Engineer: The target is SixA, a putative phosphohistidine phosphatase from Leptospira: MKEIHLIRHSKSDWSDTHLKDKERPLSKRGRKNARFLGKYVKKVSFVADVALVSPSIRTSETWKILQSFQNITKDTKIISEIYEAEYSDLLGILRSLSSKINSVVLVGHNPGMEDLANYLLLRNNSDSLFEKFPTSSFISLVTEQKDWADLGRQSCRLKRFWVP

The starting minibinder has 63 residues: SEIVDQLVEDALDNPGLFKFSLRVLVRAGVPVEDLAAAIRRRAKINPEEYLRALEEVAREHRQ

Co-folded model of the target and the binder:
């Protein structure tokens, strides 16, 4: 059984108009919500085999805050392709994972994260499962697929849905 | 089930977004009867308010 964990970065600060997008830090509210998520991941003793994190400041800061509450994984990789990725790019990254990996965390951005979750989740008849995928949200999906290369449309079930 | 109980417990942690979370769970195929049972098991106070919210979400989903 494979697990896919999706974390949308916490709210960023837009007050400094001179910053490039990648350089925008978390806002005060964003740090507060990241700490709430940190307390949650500690409460549930969350662990994963690997984390794949977008290179932006907001995703890196979100992940650093979570890891300060809980030793989620010792294997964190910065993956430049996650930044502003479409869901098909994220799916390609997941499909390339070694079969020895059983659980992965993606720390990324919308709309790619939201679209990926909608693509992967089994559902009855709606084209869109999520109307909005909030900042600081934490979603877990599970699949019976044994090989990441077989990860496909509606191949996952919802295991966790947490919002700040 | 344990998964459904955890999903509902997580939704109860943020009462302001409880209906939002229920909409996601129903659209994801969690049976309404399983959600109702989990609410009865996990809501500590006033489960009828949460069950009413679930009925509204279920009605919206059927359209």
């Amino acid at each position: 059984m494979k697990e896919i964990h999706l974390i949308r970065h916490s709210k960023s600060d837009w007050s400094d108009t001179h910053l490039k997008d990648k350089e925008r830090p978390l806002s005060k509210r964003g740090r507060k919500n990241a700490r709430f998520l940190g307390k949650y991941v500690k409460k549930v003793s969350f662990v994963a085999d690997v984390a794949l994190v977008s290179p932006s400041i907001r995703t890196s800061e979100t992940w650093k805050i979570l890891q300060s509450f809980q030793n989620i994984t010792k294997d964190t990789k910065i993956i430049s392709e996650i930044y502003e990725a479409e869901y098909s790019d994220l799916l390609g990254i997941l499909r390339s994972l070694s079969s020895k990996i059983n659980s992965v965390v993606l720390v990324g951005h919308n709309p790619g994260m939201e679209d990926l979750a909608n693509y992967l989740l089994l559902r009855n008849n709606s084209d869109s499962l999520f109307e909005k995928f909030p900042t600081s949200s934490f979603i877990s999906l599970v699949t019976e697929q044994k090989d990441w290369a077989d990860l496909g449309r509606q191949s996952c079930r919802l295991k966790r849905f947490w919002v700040p | 089930s344990e998964i459904v109980d955890q999903l509902v417990e997580d939704a109860l942690d943020n009462p302001g977004l409880f209906k939002f979370s229920l909409r996601v769970l129903v659209r994801a195929g969690v049976p309404v009867e399983d959600l109702a049972a989990a609410i009865r098991r996990r809501a500590k106070i006033n489960p009828e308010e949460y069950l009413r919210a679930l009925e509204e979400v279920a009605r919206e989903h059927r359209q």

Where do they meet?

Analyst: Two binder helices and the loop between them lie over the target's strand from L158 to W162. The first helix also reaches target Y40 and K43, the loop meets V163 and P164, and the second helix extends toward L129, F130 and P134. All structures and outcomes here are computed predictions, with nothing measured.

Engineer: Binder D10 hydrogen-bonds to target Y40 and touches W162, while binder L17 rests on target V163. Is D10E spelled out as D10->E + L17->M the right way to name a paired edit, and is that mutant a worse binder than the start?

Analyst: Edits are written that way, and yes, it is predicted to bind worse. E10 keeps the Y40 bond and reaches target R160 and the F161 backbone, while M17 still touches V163. These added contacts don't explain the loss, and the pair doesn't isolate either edit.

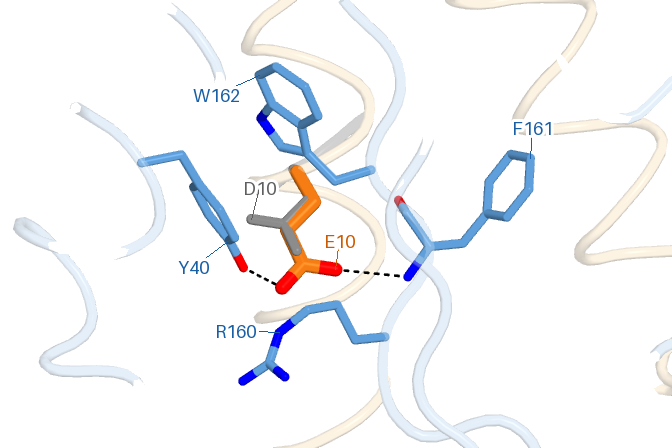
D10->E, with the old side chain gray, the new one orange, and target Y40, R160, F161 and W162 blue. In every panel, a dashed line is a polar contact in that particular model; only those that persist from model to model count as bonds in the text.

Engineer: How would D10->N change engagement, at that same spot beside target Y40 and W162?

Analyst: Predicted engagement is about unchanged, so we keep the starting design. Asparagine preserves both contacts, including the Y40 hydrogen bond. It is nearly aspartate's shape, which suggests the charge is dispensable in this setting.

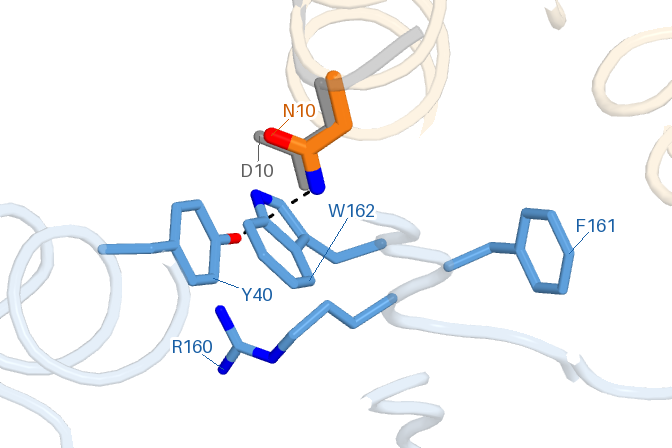
D10->N beside target Y40, R160 and W162.

Engineer: Does D10->E alone enhance binding, in place of the aspartate bonded to target Y40?

Analyst: No, it sharply reduces predicted binding, and the binder has no reliable placement. The extra carbon may make the side chain too long here, though it is unclear why the loss is milder alongside M17.

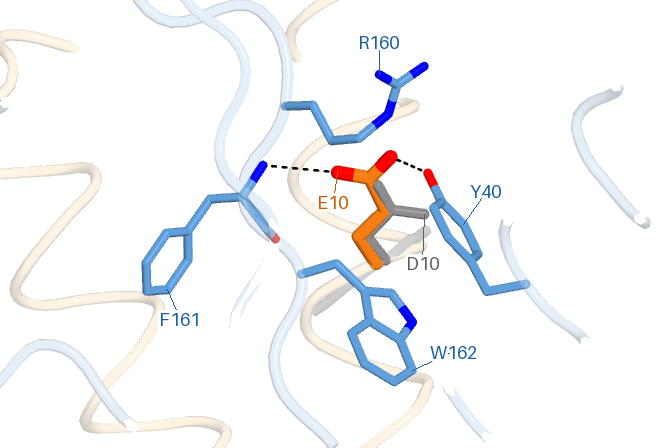
D10->E beside target Y40, R160 and F161.

Engineer: Binder F20, in the second helix, lies against target P134 and F161. Would you expect F20->L to destabilise the complex?

Analyst: No, predicted stability stays about the same, and the edit isn't kept. Leucine loses P134 but holds F161, which may be enough nonpolar contact in this design.

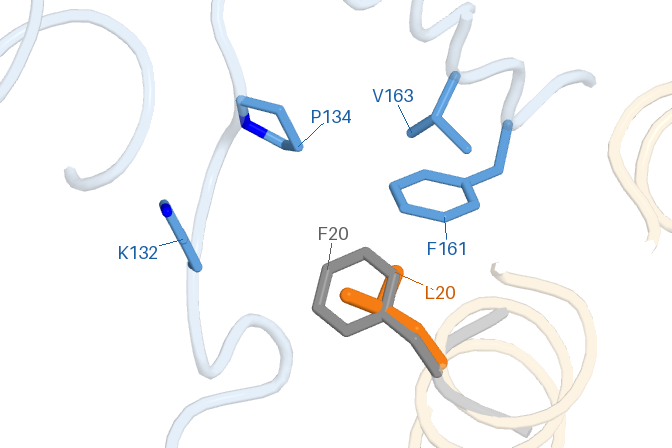
F20->L near target P134, F161 and V163.

Engineer: One turn along, binder V24 meets target F130 and F161. Is the V24->A mutant a worse binder?

Analyst: Yes, it is predicted to bind worse. Alanine still touches both rings, but with two fewer carbons it probably fills the space beside them less well.

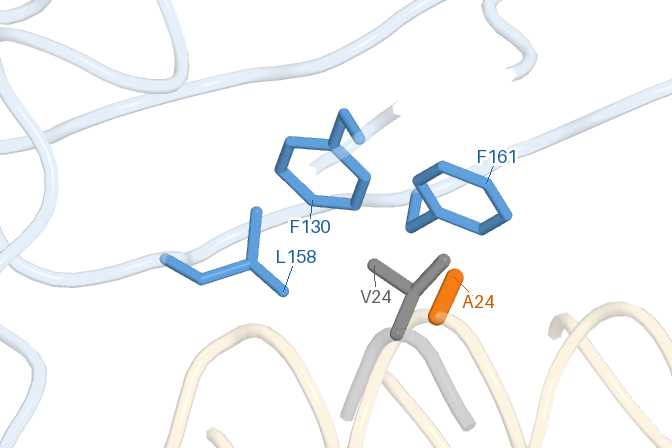
V24->A near target F130, L158 and F161.

Engineer: Binder L17 touches target V163, and F20 touches P134 and F161. How would L17->Q + F20->D change engagement?

Analyst: It weakens predicted engagement. Q17 stays on V163, but D20 makes no lasting contact. A carboxylate is probably a poor match for that nonpolar patch, although the glutamine may contribute to the loss.

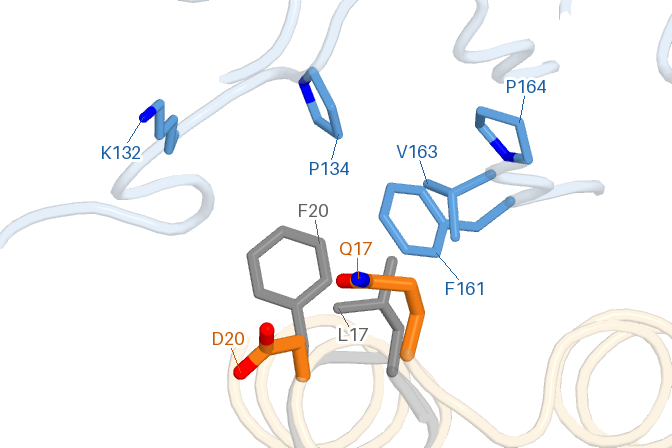
L17->Q + F20->D near target P134, F161, V163 and P164.

Engineer: Binder Q6, in the first helix, only grazes target Y40. Does Q6->M enhance binding?

Analyst: No, it reduces predicted binding. Methionine finds no stable partner on the target. The position may prefer a polar group, but so faint an original contact explains little.

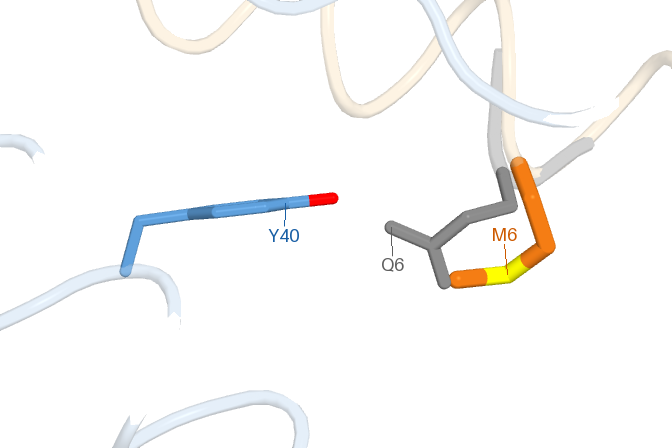
Q6->M near target Y40.

Engineer: Binder L25, in the second helix, just brushes target L158 and F161. Would L25->M destabilise the complex?

Analyst: No, the complex is predicted to be stabilised, making this the best design so far. M25 only skims L158, so direct contacts don't account for the gain. Its flexible side chain might help the helices settle together.

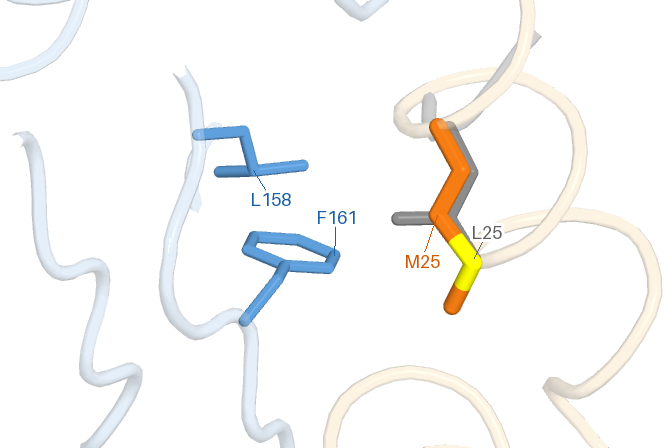
L25->M near target L158 and F161.

Engineer: With M25 in place, take binder F20, which starts out against target P134 and F161. Is F20->I a worse binder than the best design so far?

Analyst: Yes, it is predicted to bind worse. Isoleucine keeps no consistent contact. It is hydrophobic, but shorter and branched near the backbone, so it probably cannot reach the surface the ring covers.

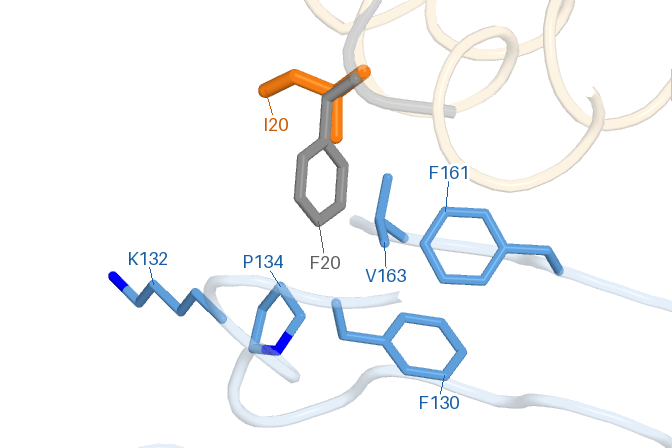
F20->I near target F130, P134 and F161.

Engineer: How would L17->N, in the binder loop next to target V163, change engagement?

Analyst: It strengthens predicted engagement, and N17 joins M25 in the best design so far. Asparagine keeps the V163 contact and hydrogen-bonds to the target backbone at P164, which leucine's side chain cannot do. That probably anchors the loop. The first helix adjusts too: binder Q6 meets target R160, D10 forms a salt bridge with it, and D13 replaces D10 against W162.

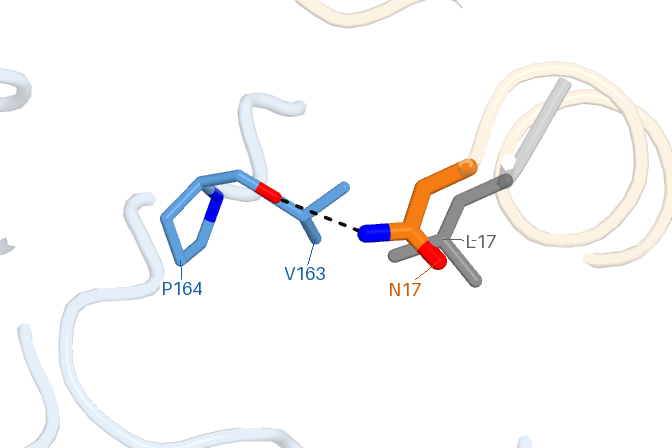
L17->N beside target V163 and P164.

Engineer: Binder F20 now touches target F130, P134, F161 and V163. Does F20->T enhance binding?

Analyst: No, predicted binding drops steeply. Threonine loses hold of the patch, and binder Q6 and D10 lose their links to target R160. A small polar residue likely leaves a gap that unsettles both helices.

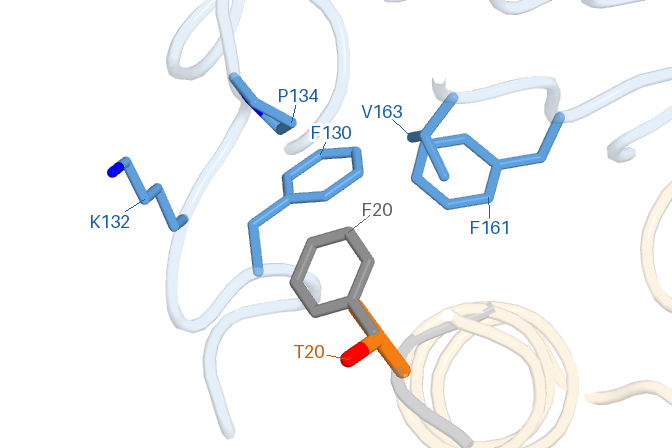
F20->T near target F130, P134, F161 and V163.

Engineer: Would F20->L destabilise this version, where the ring spans that wider patch?

Analyst: Yes, the modelled complex is destabilised. Leucine touches target K132 and F161 but gives up F130, P134 and V163, and the Q6 and D10 links to R160 disappear. The same edit was neutral earlier, so the ring seems to matter more once it has more neighbours.

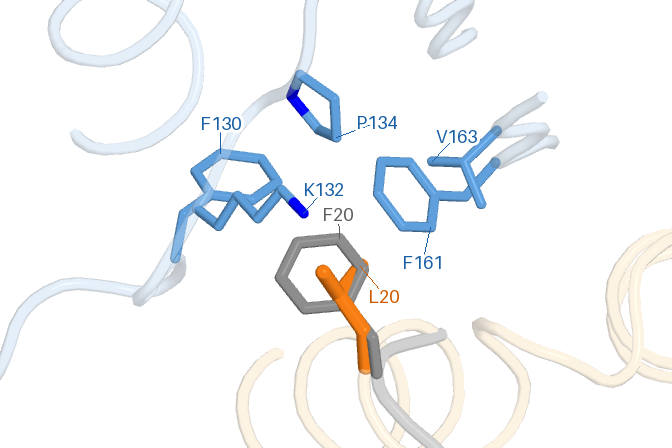
F20->L near target F130, K132, P134 and F161.

Engineer: And is F20->I, replacing those same ring contacts, a worse binder than the best design so far?

Analyst: Yes, it is predicted to bind worse here too. Isoleucine makes only glancing contact with target K132 and F161. Hydrophobicity apparently needs the reach and breadth of the ring to go with it.

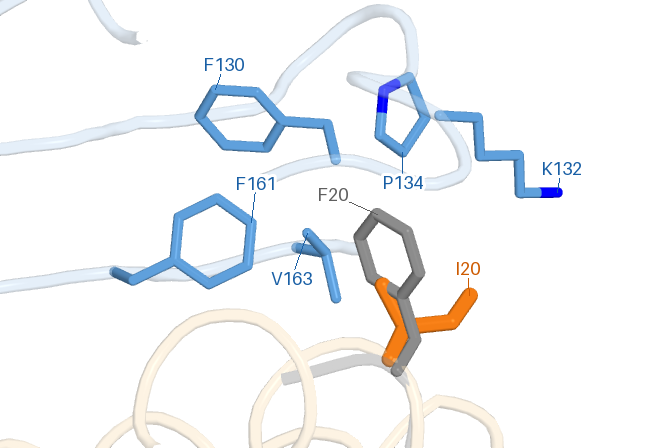
F20->I near target K132, P134 and F161.

Engineer: Binder D10 bonds to target Y40 and R160, and binder S21 sits against target F161. How would D10->I + S21->L change engagement?

Analyst: It greatly weakens predicted engagement, leaving no trustworthy bound arrangement. Isoleucine gives up the polar bonds and leucine may crowd F161, but this mutant cannot separate those effects.

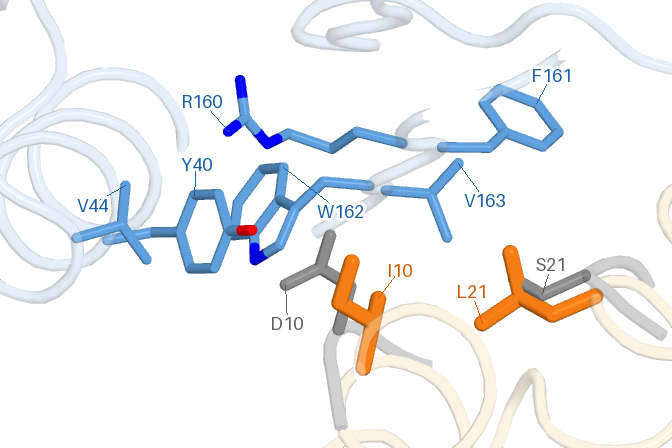
D10->I + S21->L near target Y40, R160 and F161.

Engineer: Does D10->I by itself enhance binding, replacing that Y40 hydrogen bond and R160 salt bridge?

Analyst: No, predicted binding is essentially unaltered, so D10 stays. Isoleucine lies against target Y40, R160 and W162, while binder Q6, N14 and R27 gain hydrogen bonds to the target backbone, perhaps compensating. That points to S21->L, alone or in combination, as the trouble in the paired mutant.

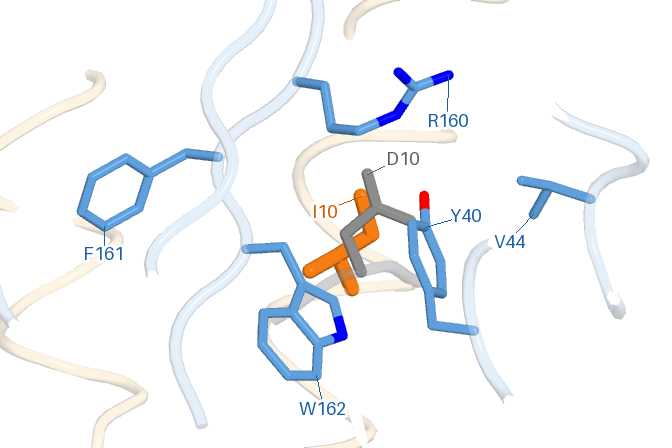
D10->I beside target Y40, R160 and W162.

Engineer: Binder L7 lies along target L158, K159 and R160. Binder D13 has a salt bridge to target K43 and a hydrogen bond to W162. Would L7->F + D13->Q destabilise the complex?

Analyst: Yes, the predicted destabilisation is large. F7 keeps the same neighbours, but Q13 loses W162 and scarcely reaches K43, and the D10 bridge to R160 goes. Either added bulk at 7 or lost contacts at 13 could be responsible.

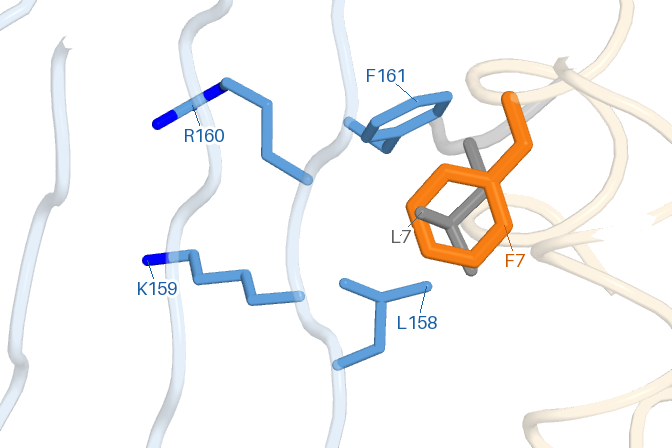
L7->F beside target L158, K159 and R160.

Engineer: Binder Q6 touches target R160, and D13 still holds K43 and W162. Is Q6->D + D13->F a worse binder than the best design so far?

Analyst: No, it is predicted to bind better, and both edits are carried forward. D6 adds a second salt bridge to R160. F13 nestles among target F36, K39, Y40, K43 and W162, where aromatic rings and the carbon chains of lysines suit a phenyl group. Binder N14 also gains contact with F36 and W162. Both edits plausibly help, but neither is tested alone.

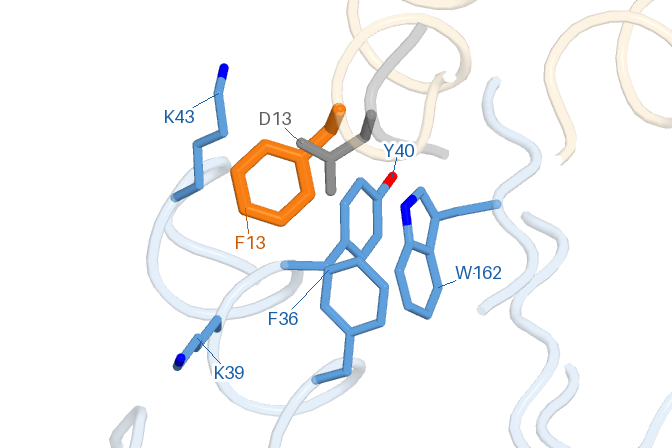
D13->F among target F36, K39, Y40, K43 and W162.

Engineer: Binder V24 now meets target L129, F130 and F161. How would V24->Y change engagement?

Analyst: Predicted engagement is much weaker, and no dependable complex emerges. Tyrosine is probably too large. Since alanine also loses ground, the space seems to suit something near valine's size.

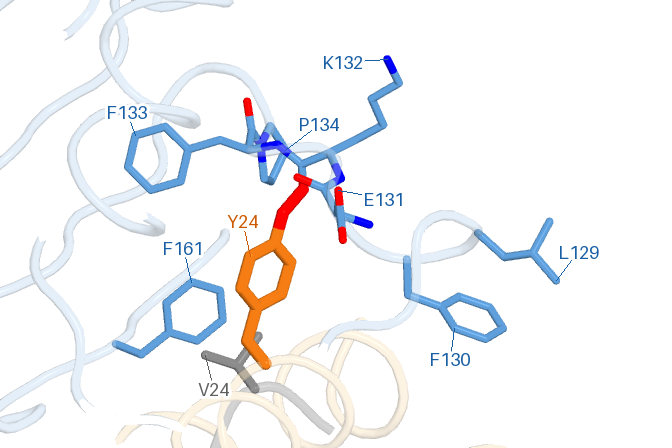
V24->Y near target L129, F130 and F161.

Engineer: With D6 and F13 present, binder D10 still bonds to target Y40 and R160. Does D10->I enhance binding here?

Analyst: No, it greatly reduces predicted binding. Isoleucine touches Y40 and W162, but the polar bonds are gone and D6 also lets go of R160. The two aspartates may hold that arginine together, which could explain why a previously neutral edit is now costly.

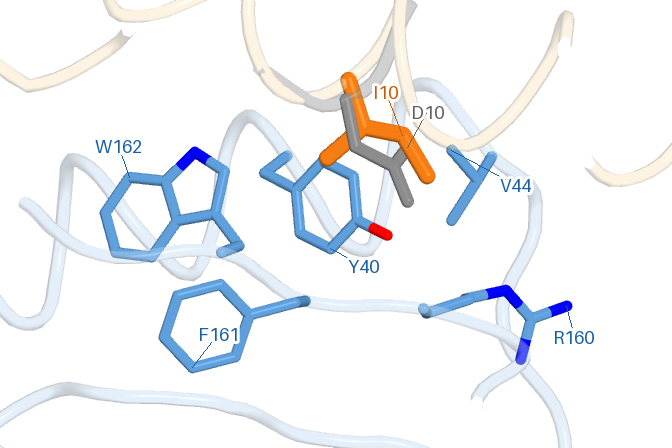
D10->I near target Y40, R160 and W162.

Engineer: Which design is best overall?

Analyst: The one with Q6->D + D13->F + L17->N + L25->M. It is predicted to bind far better than the start, with a confidently modelled interface.

Its sequence is: SEIVDDLVEDALFNPGNFKFSLRVMVRAGVPVEDLAAAIRRRAKINPEEYLRALEEVAREHRQ

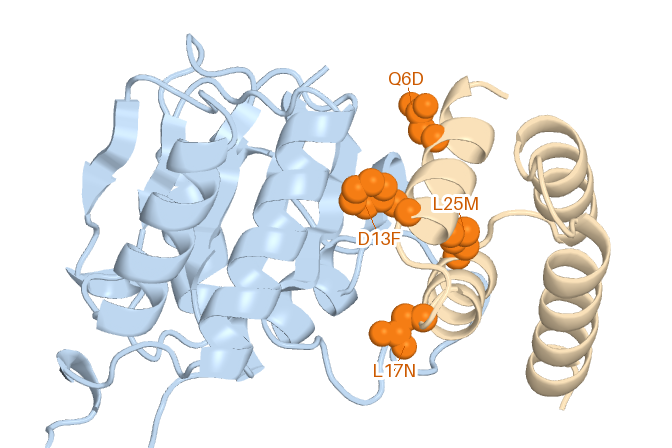
The final complex, with the target pale blue, the binder pale orange, and side chains that differ from the start as orange spheres.

Engineer: What does this target want from a binder?

Analyst: The predictions favor nonpolar contact around target F161 and W162, flanked by polar anchors. In the binder's first helix, that means aspartates at 6 and 10 facing target R160, with D10 also bonding to Y40. Leucine at 7 lies along the strand, and phenylalanine at 13 sits by F36, Y40 and W162, though its benefit is seen only together with D6. In the loop, asparagines at 14 and 17 bond to the target's terminal backbone.

In the second helix, the predictions favor phenylalanine at 20 and valine at 24 against target F161, and methionine at 25 for reasons the contacts leave open. They argue against smaller or polar residues at 20, alanine or tyrosine at 24, methionine at 6, glutamate at 10 and, less certainly, bulk at 21. Tolerance also depends on context: leucine at 20 and isoleucine at 10 are neutral in earlier designs, but cost predicted binding once the surrounding contacts develop.